# Shaping a nanobody against a flavin reductase family protein

The target is a flavin reductase family protein from Gammaproteobacteria: MCKTLTTQTETRSLRRRLGQYPTGVAIVTTEGRDGKPVGMTINSFHSISMVPALVGWCIDRHAASYCAFAQAEQFSITVLNEHQADVATRFAQRGADKFHGLRIEPGKPLVIPNGSAWFQCSVFNRFRLGDHLMLIGQVIDSGESQASPLVFAQGAFQSLPSLKAQTLAVSA

The starting binder is a nanobody: QVQLVESGGGLVQPRGSLRLSCAASGFAYPIYVMSWYRQAPGKEREMVSTINYSGNNINYSDSVKGRFTISRDNAKNTVYLHMNSLKPEDTAVYYCNAESRFFNPWGQGTQVTVSS

Folding the sequences together gives this model.
């Protein structure tokens, strides 16, 4: 016996509770059918497998860039650093100038510069899961920097506190 | 940039009707919940009504049930509040709120005044 319990109040409570789980923040990019870059901010990036190297992320089927990613054969993911909340905000909105000043290599999705890490992926599989499409990528190239990552938690972009300083404070 | 603009407020006599609109722009993701709140002078902002993306999950505060109707037009990214049988206690600034993946902005508000 199964009961459908979703009400407006329960939905808001669920989103609030899900928001307690901290995530990173990433920009996913691909090349649209017209050859122009497409990008959007996500907080659903996760690792799946090491052999083969697989990662995943989800796109809402009503997102503005849904069709581009639903048809993509490759995508890049850039994990934003703690100083890139402005980049996160820019790619979470509609706008013609998202990619202003960025170099685009033909045939490869753009990697956003200066992130904490980046991954170039070929699409491995797709799954329609409720109101989202889950995209699975096989990592074909990746890199990193020493920059600390941007965090999304409790509805806000945030920085990580210093782990060494926080560890010493907790020991008191 | 994401933005909410309310309109449709004004002065109305008791038992009158008004239709408020809130147009959303700049959102790259669906707005999961659109809401109306109101704030009378000297009072806390209170929820009036909420509606989810599909329109199949709607809530009203007890003070407005049976008198107000919320609806949304996803093609125009606009939420409406049809207010009927208005009372002096409905006098307030009415605010639109949107809940999306990364942004939960408020509009500037629209004044509704119900004169006796």

Residues are numbered sequentially along each chain, not by an antibody scheme. Every structure and binding effect described here is computed, not measured.

The nanobody's CDR1 loop lies against target Met40, Thr41, Asp60, His62 and Ala92 to Arg94. CDR2 reaches the target's N-terminal segment. CDR3 meets the helix carrying target Arg12 and Arg15, and a patch that includes target Phe152 and Phe157. Each candidate is built from and compared with the baseline, the best design so far.

## CDR1 and CDR3 around target Thr41 and Ala92

The first candidate has lysine in place of Tyr29 and isoleucine in place of Phe102. The prediction is sharply reduced binding. Both original rings rest on target Ala92, with Tyr29 also against target Met40 and Phe102 against target Phe152 and Phe157. The candidate cannot be placed reliably on the target. Lost aromatic packing is a plausible cause, but neither mutation can be blamed alone.

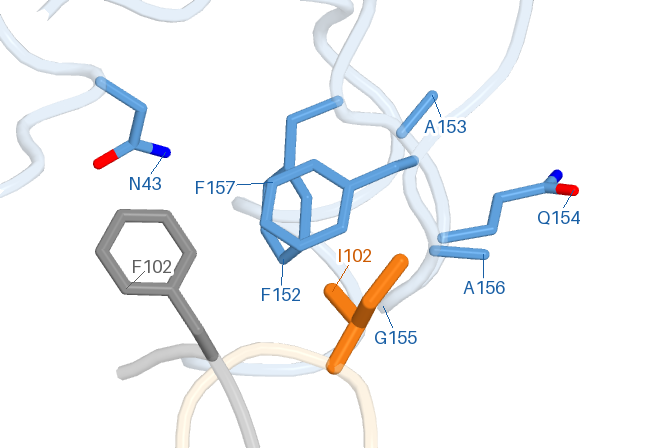
Isoleucine (orange) in place of Phe102 (gray), laid onto the baseline pose near target Asn43, Phe152 and Phe157 (blue). Each close-up shows one of several predicted models, with close polar atoms joined by dashes; a bond that most other predictions lack is treated as absent in the text.

Glutamine in place of Phe27 yields a binder predicted to grip far less firmly. Phe27 hydrogen-bonds to target Arg94 through its backbone, which glutamine could also do, yet no dependable complex emerges. The ring may instead help hold CDR1 in shape.

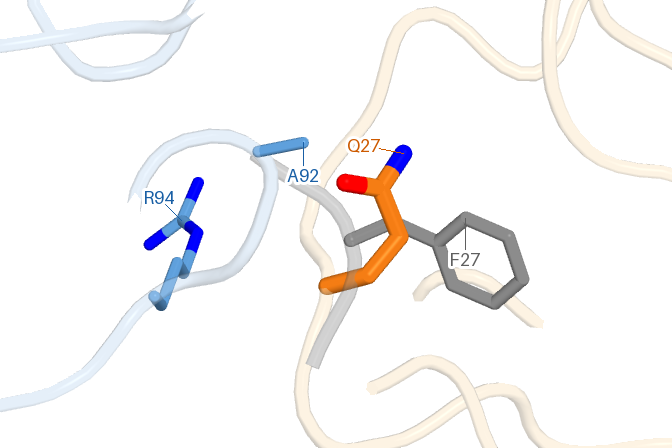
Glutamine in place of Phe27, laid onto the baseline pose beside target Ala92 and Arg94.

With histidine in place of Tyr29, computed binding is superior to the baseline's. Histidine keeps the packing on target Met40 and Ala92 and the hydrogen bond to the backbone of target Thr41. Next door, binder Ala28 gains packing and a backbone hydrogen bond with target Ala92, while binder Val2 loses contact with target Gln93. The smaller ring may let the loop settle closer. His29 joins the baseline.

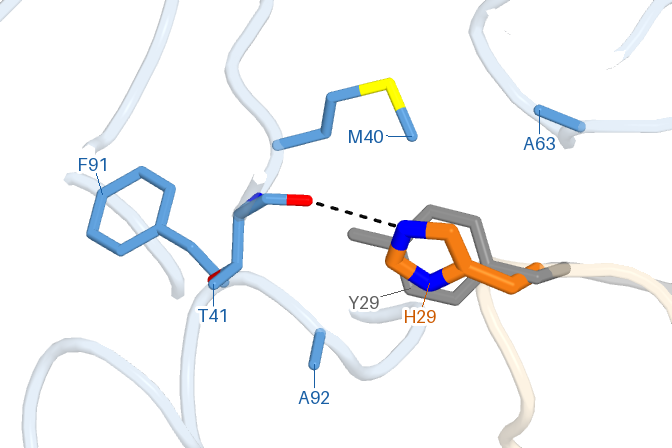
Histidine in place of Tyr29, with target Met40, Thr41 and Ala92.

Phenylalanine in place of Tyr32, with tyrosine in place of Phe102: a worse predicted binder. Phe32 still leans on target Arg15. Tyr102 hydrogen-bonds to target Asn43 but no longer packs against it or target Ile42, and binder Arg101 loses its hydrogen bond to target His132. The new polar bonds may not repay the lost packing, though removing the hydroxyl at position 32 could also matter.

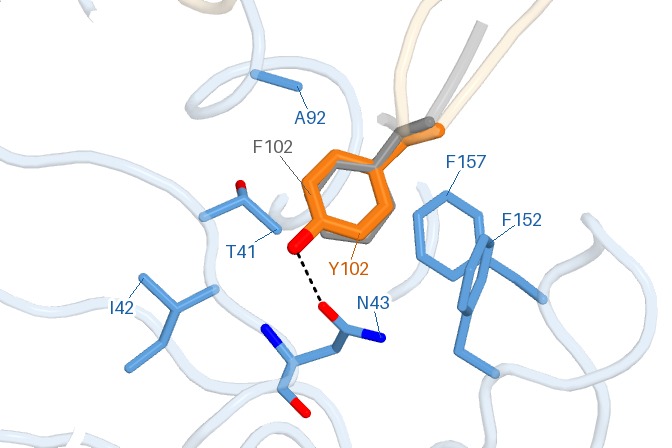
Tyrosine in place of Phe102, with target Ile42, Asn43, Phe152 and Phe157.

## The target's N-terminal segment and its surroundings

Next comes glutamate in place of Asn57, with glutamine in place of Arg101. The pair is predicted to enhance binding. Asn57 hydrogen-bonds to the backbone of target Thr6, Thr7 and Gln8, whereas Glu57 bonds to the backbone and side chain of target Thr11, despite the like charge of target Glu10 nearby. Gln101 keeps arginine's bond to target Asn43 and drops the one to target His132.

Binder Val33 also gains packing on target Thr11, and the backbone of binder Ser100 now bonds to target Arg15. Closer engagement of this helix may explain the gain, but the credit cannot be divided. Both mutations are carried forward.

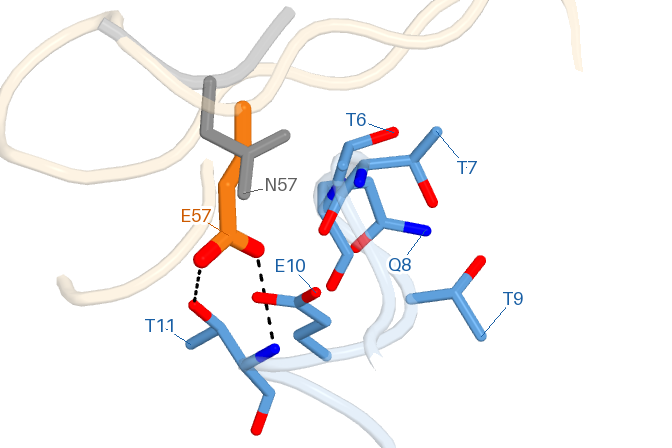
Glutamate in place of Asn57, with target Thr6 through Thr11.

Valine in place of Phe27 and leucine in place of Tyr32 give a binder expected to hold less firmly. Position 27 still only grazes target Ala92 and Arg94, and position 32 still lies against target Arg15, so the contacts do not explain the loss.

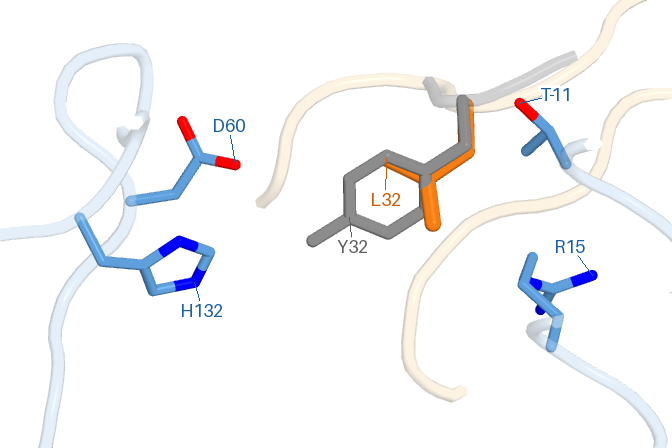
Leucine in place of Tyr32, with target Thr11, Arg15, Asp60 and His132.

## CDR3 between target Ala92 and Arg15

Set against the baseline, the candidate with leucine in place of Phe103 shows superior modelled binding. Phenylalanine touches target Thr89, Ala92 and Gln93, while leucine keeps only Ala92. Meanwhile, binder His29 gains packing on target Thr41. A smaller hydrophobic side chain may allow a better fit nearby, so giving up contacts at one position need not be costly. Leu103 enters the baseline.

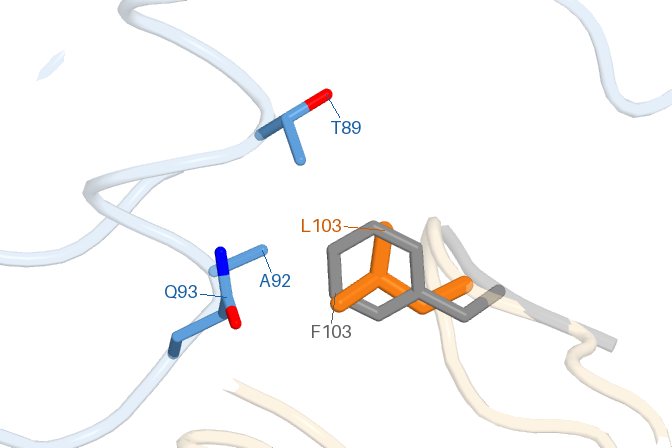
Leucine in place of Phe103, with target Thr89, Ala92 and Gln93.

Tyrosine in place of Ser100: a far worse binder, by prediction. Serine's backbone hydrogen-bonds to target Arg15, and with tyrosine the binding arrangement becomes uncertain. A bulky ring may not fit the loop shape that makes this bond.

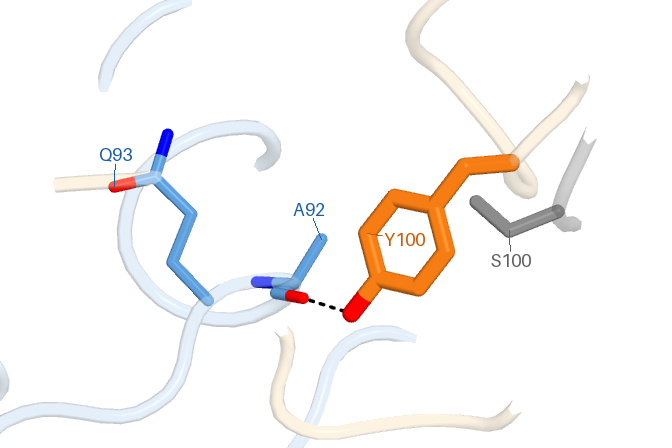
Tyrosine in place of Ser100, with target Ala92 and Gln93.

Now consider arginine in place of Ser100. The computed verdict is greatly reduced binding. No trustworthy pose shows what becomes of serine's bond to target Arg15. Repulsion from the target's arginines is possible, but uncharged tyrosine also fares badly, so size is the simpler inference.

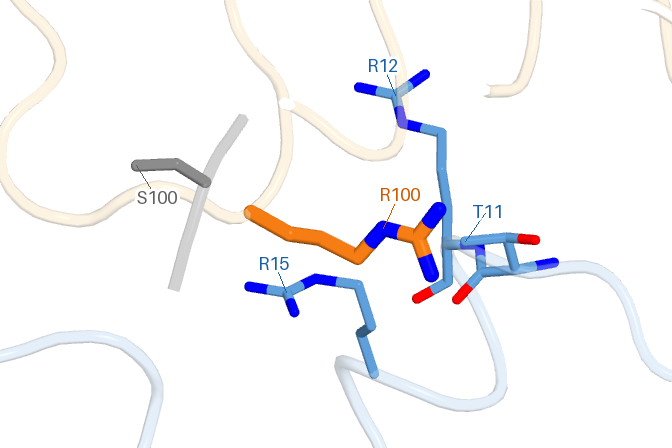
Arginine in place of Ser100, laid onto the baseline pose near target Thr11, Arg12 and Arg15.

## Along target Ala92 to Arg94

Tyrosine in place of Gly26 yields a binder predicted to grip about as firmly as the baseline. The backbone-to-backbone hydrogen bond with target Arg94 persists, and the ring adds no contact. This suggests that the main chain does the work here. The baseline keeps glycine.

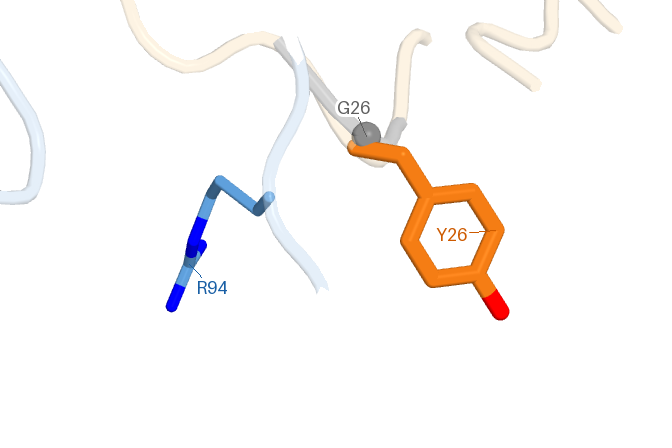
Tyrosine in place of Gly26, with target Arg94.

With leucine in place of Phe27 and valine in place of Phe102, modelled binding is far inferior. Leu27 makes a backbone hydrogen bond to target Arg94, which Phe27 only brushes in this baseline. Val102 still reaches target Asn43, Phe152 and Phe157, but loses target Thr41, Ile42 and Ala92. Binder His29 also stops packing on target Thr41, and binder Gln1 and Val2 lose their bonds to target Gln93. New CDR2 packing on target Thr11 and Arg12 does not compensate. Valine is probably too short for its site, though the change at 27 may contribute.

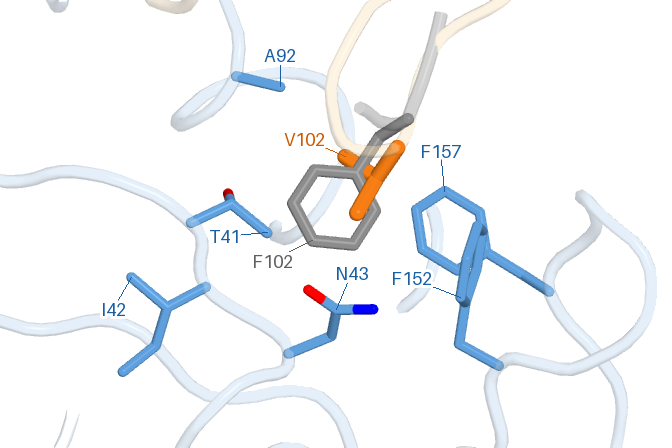
Valine in place of Phe102, with target Thr41 to Asn43, Ala92, Phe152 and Phe157.

## Around target Arg15 and Asp60

Glutamine in place of Ser100: a much worse computed binder. The backbone bond to target Arg15 disappears, leaving only a glancing touch on target Ala92. This supports the idea that a large side chain displaces the loop, and shows how a backbone contact can depend on the side chain.

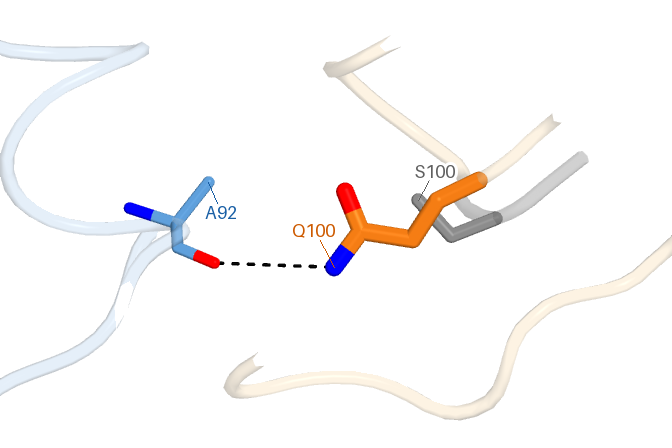
Glutamine in place of Ser100, with target Ala92.

For glutamate in place of Pro30, the prediction is reduced binding. Proline sits against target Asp60 and His62. Glutamate packs on and hydrogen-bonds to that histidine, but brings negative charge close to target Glu10 and Asp60, and binder Ser100 loses its bond to target Arg15. Repulsion, perhaps with the loss of proline's rigidity, seems to outweigh the new bond.

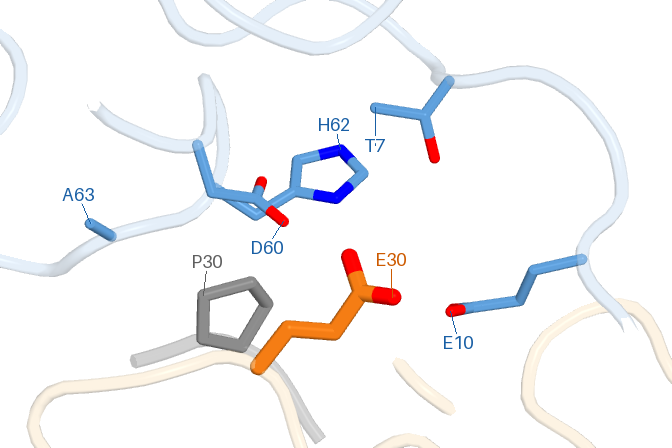
Glutamate in place of Pro30, with target Glu10, Asp60 and His62.

Threonine in place of Ser100 gives a binder expected to hold about as firmly as the baseline. Only a methyl group larger, threonine preserves the backbone bond to target Arg15, consistent with a size limit here. Serine stays.

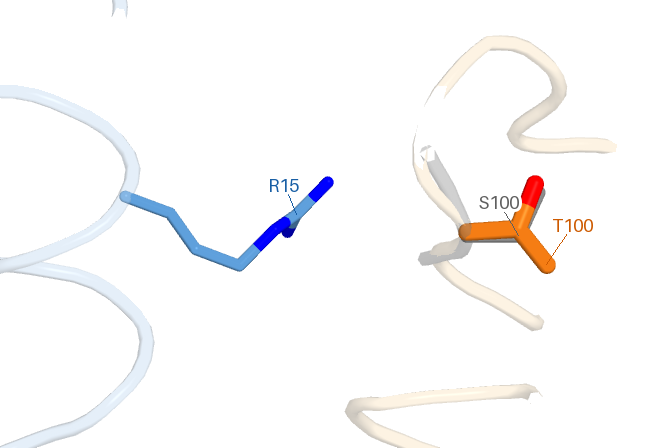
Threonine in place of Ser100, with target Arg15.

## The aromatic patch at target Phe152 and Phe157

Compared with the baseline, the candidate with leucine in place of Phe102 has inferior predicted binding. Leucine keeps most of the ring's partners but misses target Ala92, and binder His29 loses its packing on target Thr41. Gains elsewhere, including a hydrogen bond from binder Asn59 to target Glu10, do not make up the difference. This mutation isolates position 102 and suggests that hydrophobicity alone cannot replace the ring's reach and flat shape.

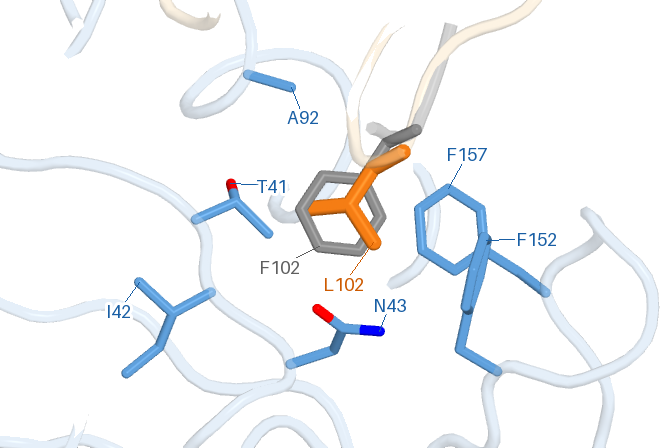
Leucine in place of Phe102, with target Thr41, Ala92, Phe152 and Phe157.

## Beside target Arg12 and His62

Proline in place of Ser35, with leucine in place of Tyr53: a far worse predicted binder. Ser35 scarcely meets target Arg12, while Tyr53 rests on target His62. No reliable complex is obtained. Proline may disturb the nanobody's strand, or leucine may be a poor substitute for the ring, and this candidate cannot separate the two.

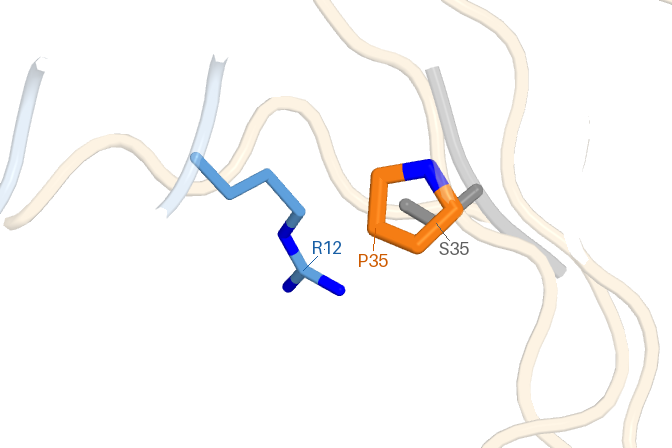
Proline in place of Ser35, laid onto the baseline pose near target Arg12.

## The whole interface

The best design carries histidine in place of Tyr29, glutamate in place of Asn57, glutamine in place of Arg101 and leucine in place of Phe103. It is predicted to bind far better than the starting nanobody, and its interface is modelled with confidence.

Its sequence is: QVQLVESGGGLVQPRGSLRLSCAASGFAHPIYVMSWYRQAPGKEREMVSTINYSGNEINYSDSVKGRFTISRDNAKNTVYLHMNSLKPEDTAVYYCNAESQFLNPWGQGTQVTVSS

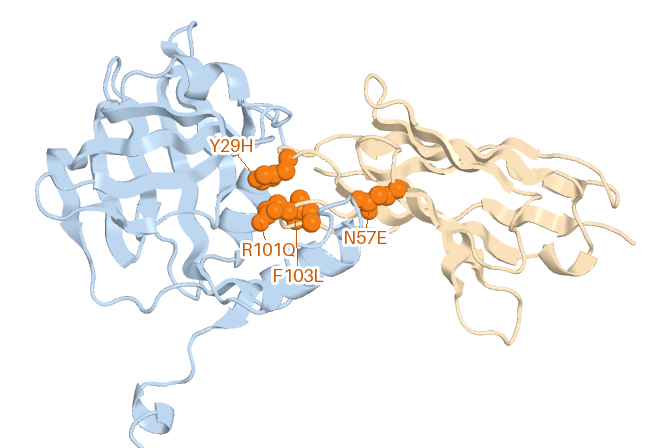
The final complex, with the target pale blue, the binder pale orange and side chains that differ from the start as orange spheres.

The predictions favor a binder that packs CDR1 and CDR3 around target Thr41 and Ala92. That means phenylalanine at binder position 102, reaching target Phe152 and Phe157, a compact hydrogen-bonding ring at 29, and leucine over phenylalanine at 103. Glu57 and Gln101 are favored as a pair, bonding to target Thr11 and Asn43 respectively. Position 100 does best with a small residue, serine or threonine, whose backbone can meet target Arg15. Position 26 binds through its backbone and tolerates tyrosine without benefit.

The predictions discourage bulk at binder position 100, an aliphatic side chain at 102, and negative charge at 30 beside target Asp60. They also favor keeping Phe27 despite its slight contact with the target. Binder Tyr32, Ser35 and Tyr53 seem best left alone too, though that evidence comes only from paired mutations.